# A helical minibinder on the surface of a VOC domain-containing protein

The binder covers an elongated surface on its target, a VOC domain-containing protein. In the middle lies a nonpolar patch of phenylalanine, proline and valine. A helix bearing charged side chains marks one end, and a cluster of loops with an acidic rim marks the other. The binder, 80 residues long, lays two helices across this surface.

Target sequence: MAQRLAHVQLVVPDYDPAIAFYCGVLGFDLIEDSYQPEQDKRWVVVAPPGGGASLVLGRAGSPEQVAAVGNQAGGRVFLFLQTDDFARDYRRYGEAGVEFARPPKEMDYGTVAVFRDPFGNLWDLIQFADGHPLAGALEP

Starting binder: MMSEEEKEEERKLLKKILREMDKVLSAYGKLEAILYKLLDKSDDGEFKEFLKRFMKINYKYFSEFAKMFIKILKRYHESQ

Modelled complex:
């Protein structure tokens, strides 16, 4: 029996600004972008280059959805981005001007920093410690 | 209390603002991505330091404009 999360819904203020940030700044891949004329919506899927679940970018279209922009986790870290080289990606994001809400910290499970995207979401950037169940997840 | 005519006029203006801000935000994000590629290819240290400053300023505006966009978007969806 095999299962995995295919997509996580990320509510964004609009498609193109979100694509520009996640793909252009963070370096995610644009997997799919198709227009759906009956609903006047786009099916937009972005993913980090290492695999795992991809993000469906959903344009906020109601008061409730606008309130969810940057707030899908009630002020907690919403997404946890695993990296195979913490120092490289921390430097790369920092050079791009990405706001780090919490600087790098060594934890028993790995090295972690928290960044805030321009829409208000909090993300862990994390490299898991050797021996952690997920430490090998990015290996070929 | 706003009349229905006043609400409709505000909604039209908010929609126009959102349309223009979407273009601005997209441009800031695309510019940041282009600047990063140029930074990555450059081996001129003085030019690289200039690009880093440019990127940080550009990202700051991108982030601040995104906050403004969200505020306008909230009002637009509440005006219905």
């Amino acid at each position: 029996m095999a299962q995995r999360l295919a997509h996580v819904q990320l509510v964004v203020p609009d498609y193109d600004p979100a694509i520009a940030f996640y793909c252009g700044v963070l370096g995610f891949d644009l997997i799919e972008d198709s227009y759906q004329p009956e609903q006047d919506k786009r099916w937009v899927v972005v993913a980090p280059p290492g695999g795992g679940a991809s993000l469906v970018l959903g344009r906020a279209g109601s008061p409730e959805q606008v309130a969810a922009v940057g707030n899908q986790a009630g002020g907690r870290v919403f997404l946890f981005l695993q990296t195979d080289d913490f120092a490289r990606d921390y430097r790369r994001y920092g050079e791009a001007g990405v706001e780090f809400a919490r600087p790098p910290k060594e934890m028993d499970y790995g090295t972690v920093a928290v960044f805030r995207d321009p829409f208000g979401n909090l993300w862990d950037l994390i490299q898991f410690a050797d021996g952690h169940p997920l430490a090998g997840a990015l290996e070929p | 209390m706003m009349s229905e005519e006043e609400k409709e006029e505000e909604r039209k203006l908010l929609k126009k603002i959102l349309r223009e801000m979407d273009k601005v935000l997209s441009a800031y994000g695309k510019l940041e991505a282009i600047l990063y590629k140029l930074l990555d290819k450059s081996d001129d240290g003085e030019f690289k330091e200039f690009l880093k400053r440019f990127m940080k300023i550009n990202y700051k505006y991108f982030s601040e404009f995104a906050k403004m966009f969200i505020k306008i978007l909230k009002r637009y969806h509440e005006s219905q």

All structures and outcomes here are predictions from a structural model, and none has been measured. Each design is made from, and compared with, the best one so far, called the reference. Target residues are labelled as such, and all others belong to the binder.

## Around the central patch

One would expect the L25V, S63G variant to bind more weakly than the starting reference. V25 still rests on target P17, and position 63 still only grazes target P118. Y59 even gains a hydrogen bond to the backbone of target R116. The contacts do not explain the loss, though valine and glycine are both poorer helix formers than the residues they replace.

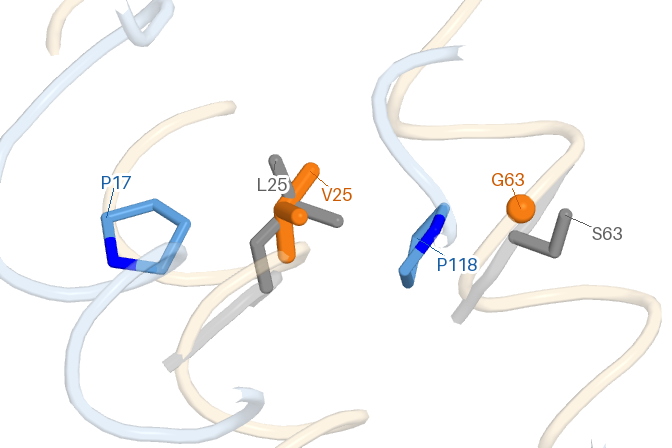
L25V and S63G near target P17 and P118, with old side chains gray, new ones orange and target residues blue. Here and below, any dashes link polar atoms that lie close in one sampled model; the text counts only contacts that most of the models share.

Once L25I, M55L and S63N are made, the predicted interaction is essentially preserved. I25 keeps the contact with target P17, and N63 settles against target P118. L55, however, only brushes target A96, where methionine packed, and K52 stops packing on target E95. Gains and losses may cancel, and the reference stays.

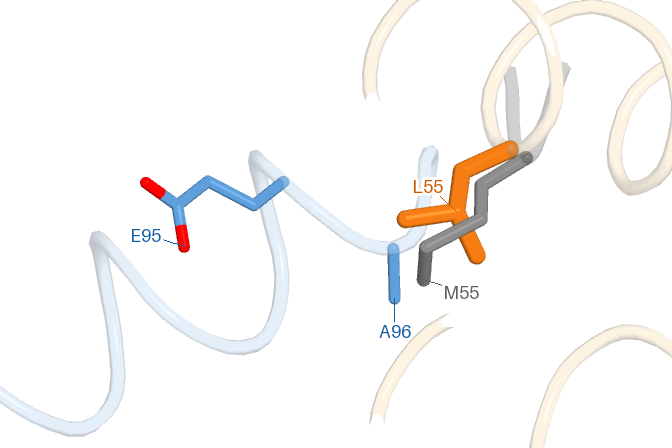
M55L beside target E95 and A96.

## The loops and their acidic rim

Here's what E32M and I70F do to this binder: they lower its predicted affinity sharply. M32 lies on target V25 as the glutamate did. F70 keeps target V69 but trades target P13 for target V66, while A66 loses target P118 and F119. The bulkier ring may lift the second helix, and new contacts made by Y36 do not appear to compensate.

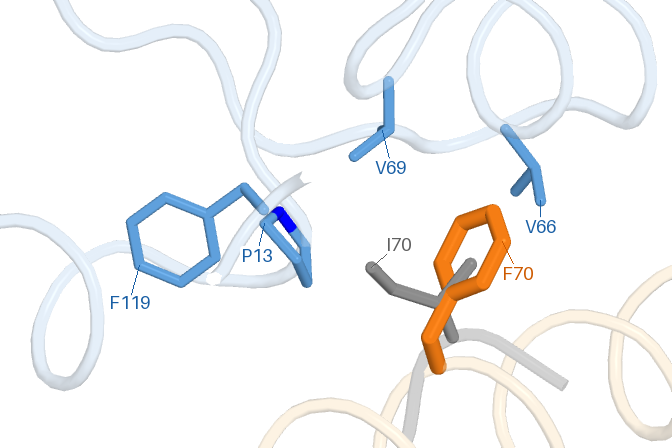
I70F among target P13, V66, V69 and F119.

If the binder takes on I70G and L73I, its engagement will likely be severely impaired. In the reference, I70 and L73 together cover target P13, V66 and V69. The variant cannot be placed reliably, so there are no new contacts to read. Glycine plausibly both removes nonpolar cover and loosens the helix.

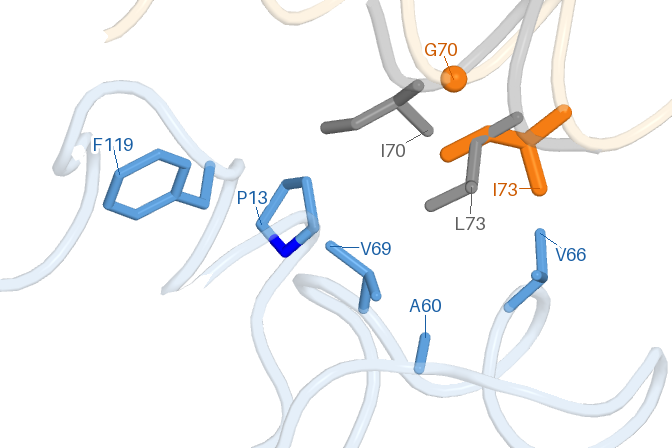
I70G and L73I with target P13, V66 and V69.

D22S, M55A and F69Y together flag a predicted affinity gain. D22 sat close to target D14 and D16, acid against acid, whereas S22 removes that repulsion and hydrogen-bonds to target D14. Y69 keeps the ring on target P13 and D14 and adds its own hydrogen bond to the aspartate.

At the other end, A55 still touches target A96, and salt bridges appear from D40 to target R92 and from K48 to target E95. A better match to the acidic rim is an attractive explanation, although no edit is tested alone. All three carry forward in the new reference.

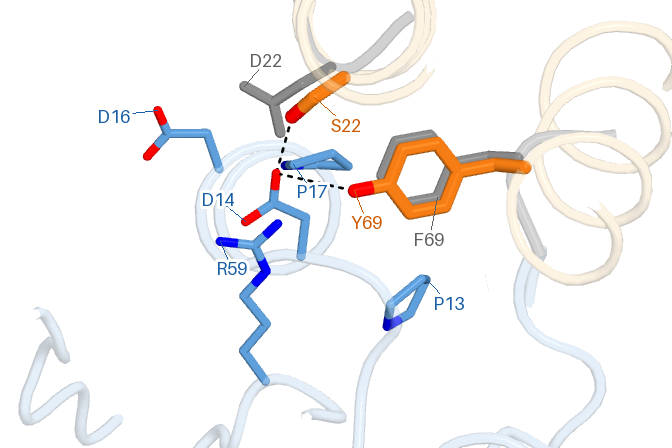
D22S and F69Y near target P13, D14, D16 and P17.

## From the centre to both ends

The combination of Y36R, Y59S and I70V is likely a setback. Y59 spread over target F21, G97, V98, E99 and P118 and hydrogen-bonded to the backbone of target R116. Serine reaches only target G97. R36 finds backbone hydrogen bonds at target G24 and V25 but brings its positive charge near target R92, and V70 loses target V69. Any of the three could contribute.

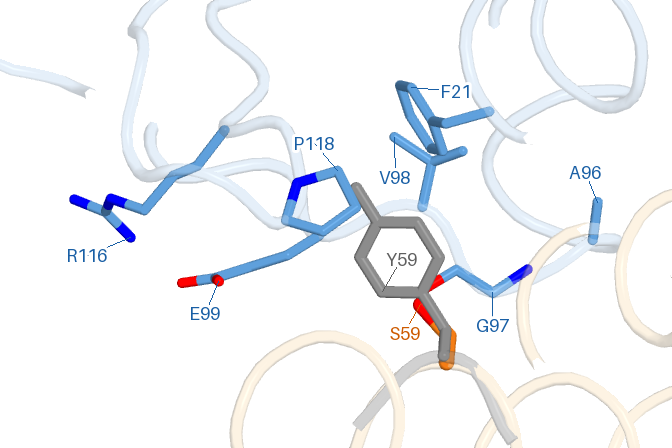
Y59S against target F21, G97, V98, R116 and P118.

With S22Y, K48L and K56F, one would expect much weaker binding than the reference. No dependable arrangement of the complex emerges. The edits remove the serine that bonded to target D14, the lysine paired with target E95 and the lysine resting on target G97. Greasier side chains may suit these polar margins poorly.

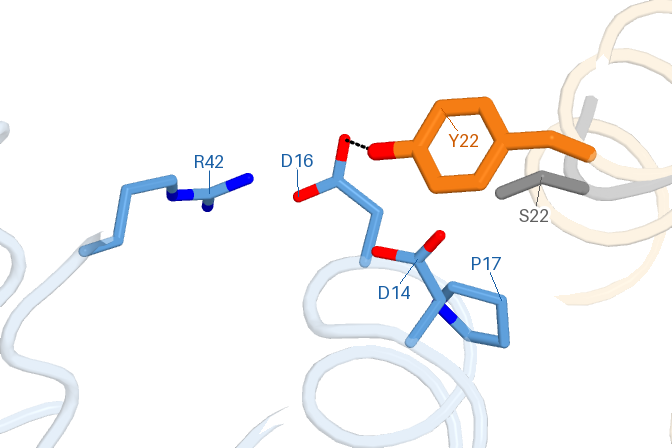
S22Y beside target D14, D16, P17 and R42.

Once A33Q, L39S and L73E are made, the modelled interaction is undermined. Q33 adds a hydrogen bond to the backbone of target G24, while S39 gives up leucine's faint contact with target E95 and A96. E73 puts a carboxylate on nonpolar target P13 and V66, probably at a cost in shed water. The D40 and K48 salt bridges also go, as does the Y69 hydrogen bond.

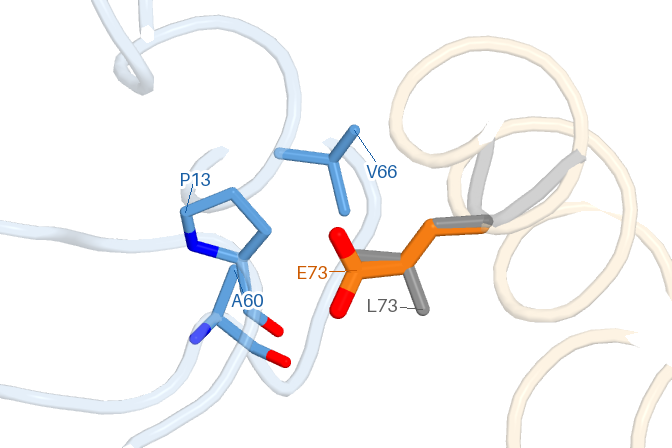
L73E near target P13, A60 and V66.

Here's what A33Y and L73I do in the model: they lower affinity greatly. Y33 stays on target G24, and I73 touches target P13 as well as V66, so the local contacts offer little explanation. Elsewhere the D40 and K48 salt bridges break and F62 leaves target F119, suggesting that the helices sit slightly differently.

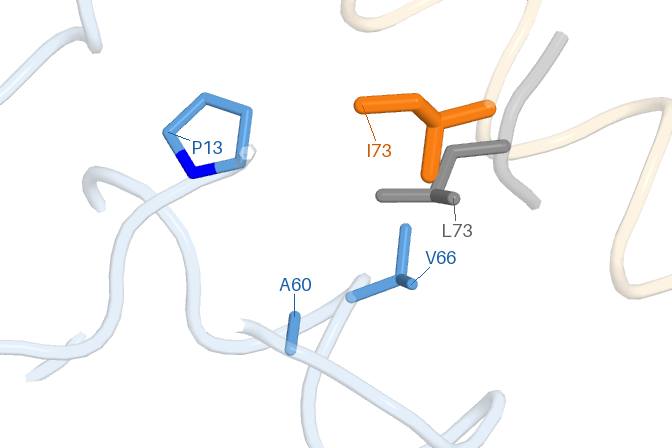
L73I near target P13, A60 and V66.

If the binder takes on K52H, A55F and F62R, its engagement will likely suffer badly. The model finds no convincing way to dock it. In the reference, K52 pairs with target E95, A55 meets target A96, and F62 lies on target F21, P118 and F119. Arginine on that nonpolar patch is one suspect, alongside the lost lysine and the added bulk at 55.

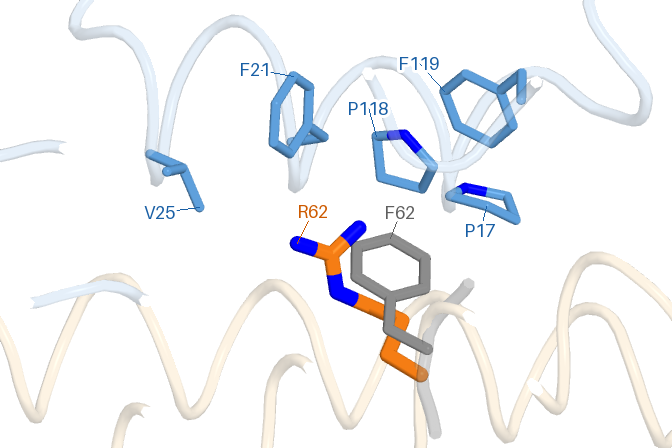
F62R with target F21, P118 and F119.

S26Y, A55V and I70R flag a large predicted affinity loss. Y26 adds target A20 to its contact with target D16, and V55 stays on target A96. R70 leaves target P13 and hydrogen-bonds to the backbone of target F119. Further hydrogen bonds form elsewhere, but they seem a poor exchange for isoleucine's packing and the D40 and K48 salt bridges, which vanish again.

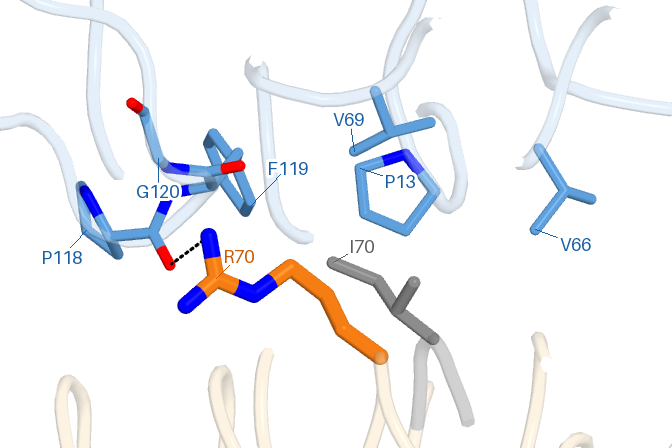
I70R among target P13, V69 and F119.

## The nonpolar centre

The pair Y36A and F62M is likely an improvement. Y36 leaned on target R92 and A96, whereas alanine hardly reaches the latter. M62 keeps target P118 and F119 but gives up target F21. Meanwhile S22 now packs on target D14, and S26 on target P17. Trimming two rings may let the binder settle better, though their shares cannot be separated. This design becomes the reference.

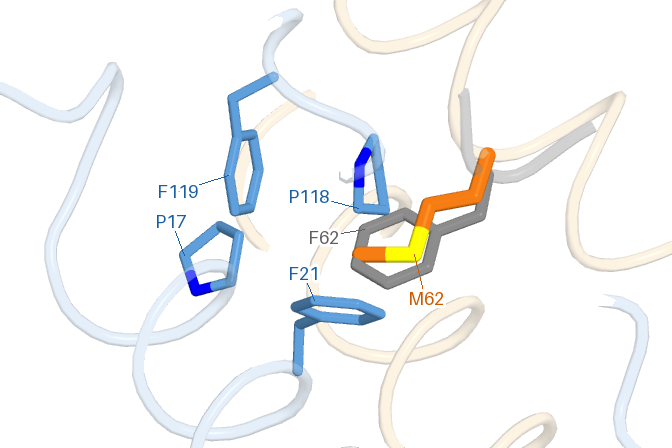
F62M beside target P17, F21, P118 and F119.

One would expect the G29A, D40E, Y59W variant to bind about as tightly as this reference. A29 sets a methyl on target A20 and F21, where glycine offered almost nothing, and E40 forms a salt bridge with target R92. W59 covers the same residues as tyrosine but lacks its hydrogen bond to target R116. The effects may offset one another, and the design is not kept.

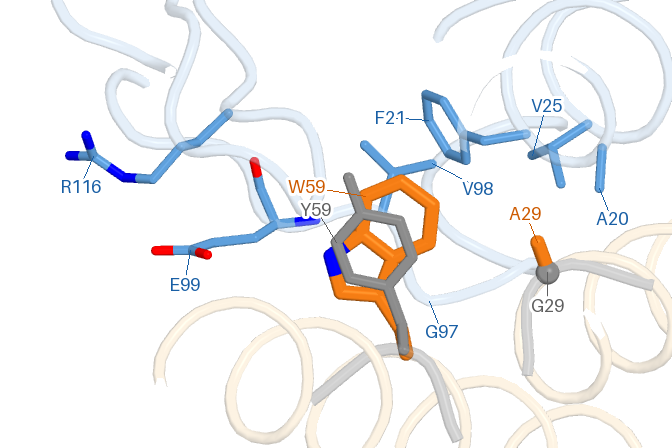
Y59W and G29A near target A20, F21, V98 and R116.

Once A55G, Y59R and S63M are made, the predicted interaction is badly undermined, and the binder adopts a different pose. G55 loses target A96. R59 abandons tyrosine's site for target G24, while M63 moves onto target F21, G97, V98 and P118. That exchange suggests the patch prefers a nonpolar occupant to a charged one.

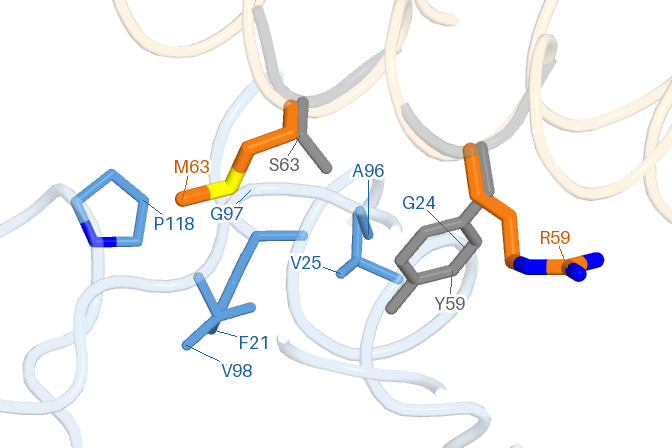
Y59R and S63M near target F21, G24, V98 and P118, with the old binder laid onto the new pose.

Here's what L39I, Y59R and K74R do: they cut the expected affinity drastically, leaving no trustworthy placement on the target. L39 only skimmed target E95 and A96, and K74 scarcely met target V66. Suspicion therefore falls again on swapping the well-packed Y59 for arginine, though that edit is not isolated.

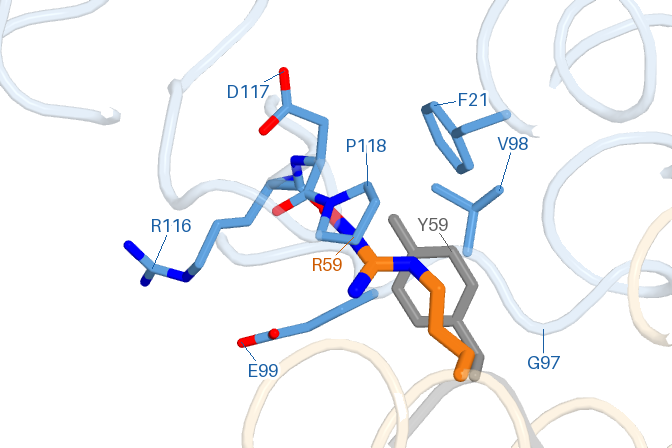
Y59R with target F21, V98, R116 and P118.

## The outer loop and the target's helices

If the binder takes on K48V, Y59I and H77Y, its engagement will likely be impaired. V48 cannot form lysine's salt bridge with target E95. I59 retains target F21, G97 and V98 but loses target E99 and P118, along with the hydrogen bond to target R116. Y77 covers the same loop as histidine, without bonding to the backbone of target G61.

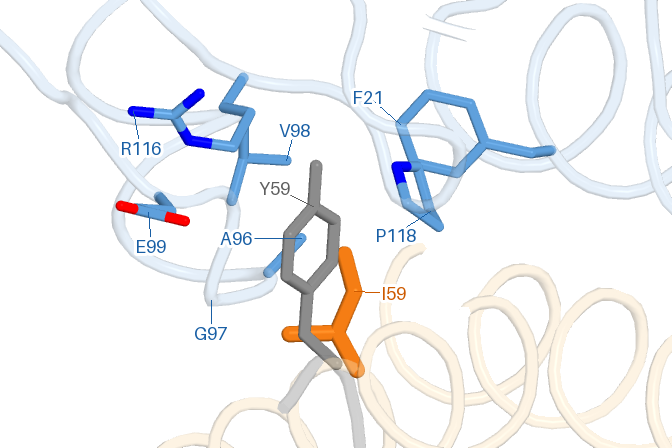
Y59I against target F21, G97, V98, E99 and P118.

K56R with H77Y signals little or no change in predicted affinity. Arginine, like lysine, just grazes target G97. Y77 again lies on target G61, S62, P63 and V66 without the hydrogen bond. That bond thus seems dispensable, which points to position 48 or 59 for the previous loss. The reference stays.

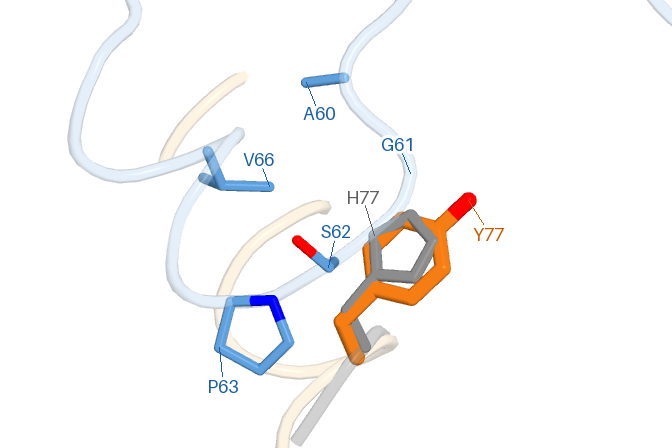
H77Y beside target G61, S62, P63 and V66.

The pair G29A and E32A is likely an improvement. A29 again meets target A20 and F21, and position 32 moves from target V25 to target A96. A36 and L39 now pack against target E95, although the K48 salt bridge and the S26 contacts are lost. Small side chains may let the first helix nestle closer here. G29A brought no net gain with other partners, so E32A or the pairing may matter. Both edits are kept.

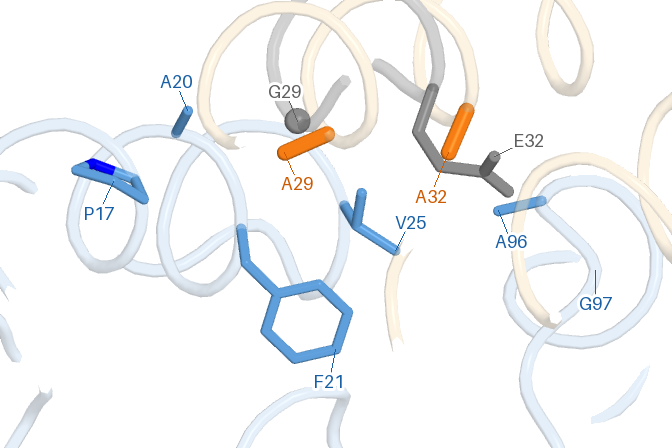
G29A and E32A near target A20, F21, V25 and A96.

## What this surface wants

This last design is the best overall and is predicted to bind far better than the start. It carries D22S, G29A, E32A, Y36A, M55A, F62M and F69Y.

Final binder: MMSEEEKEEERKLLKKILREMSKVLSAYAKLAAILAKLLDKSDDGEFKEFLKRFAKINYKYMSEFAKMYIKILKRYHESQ

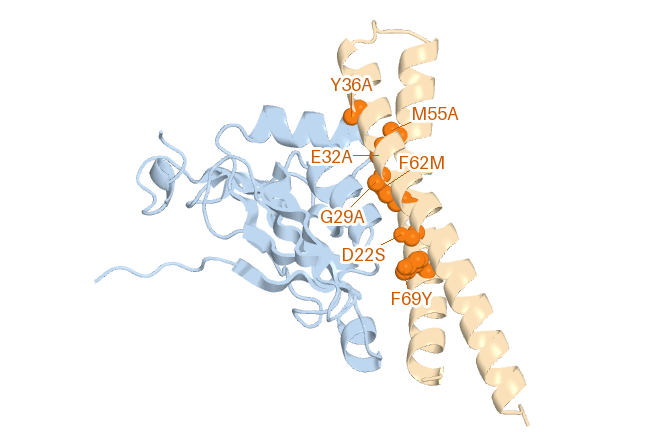
The final complex, with the target pale blue, the binder pale orange and side chains that differ from the start as orange spheres.

Since edits always came in groups, preferences at single positions are inferences. The predictions favor an aromatic at 59, where tyrosine spans target F21, V98 and P118 and bonds to the backbone of target R116. They favor nonpolar side chains along the rest of this surface: L25 on target P17, M62 on target P118, and I70 and L73 over target P13, V66 and V69. Histidine or tyrosine at 77 can cover the outer loop.

Beside target D14 they favor neutral hydroxyls, S22 and Y69, although only serine keeps its hydrogen bond in the final model. Facing the target's helices, they favor alanines at 29, 32, 33, 36 and 55. The salt bridges to target R92 and E95 appear negotiable, since the best design does without them.

The predictions argue against an acid at 22, charges at 59, 62, 70 or 73, bulky rings at 33 or 55, and giving up the isoleucine at 70.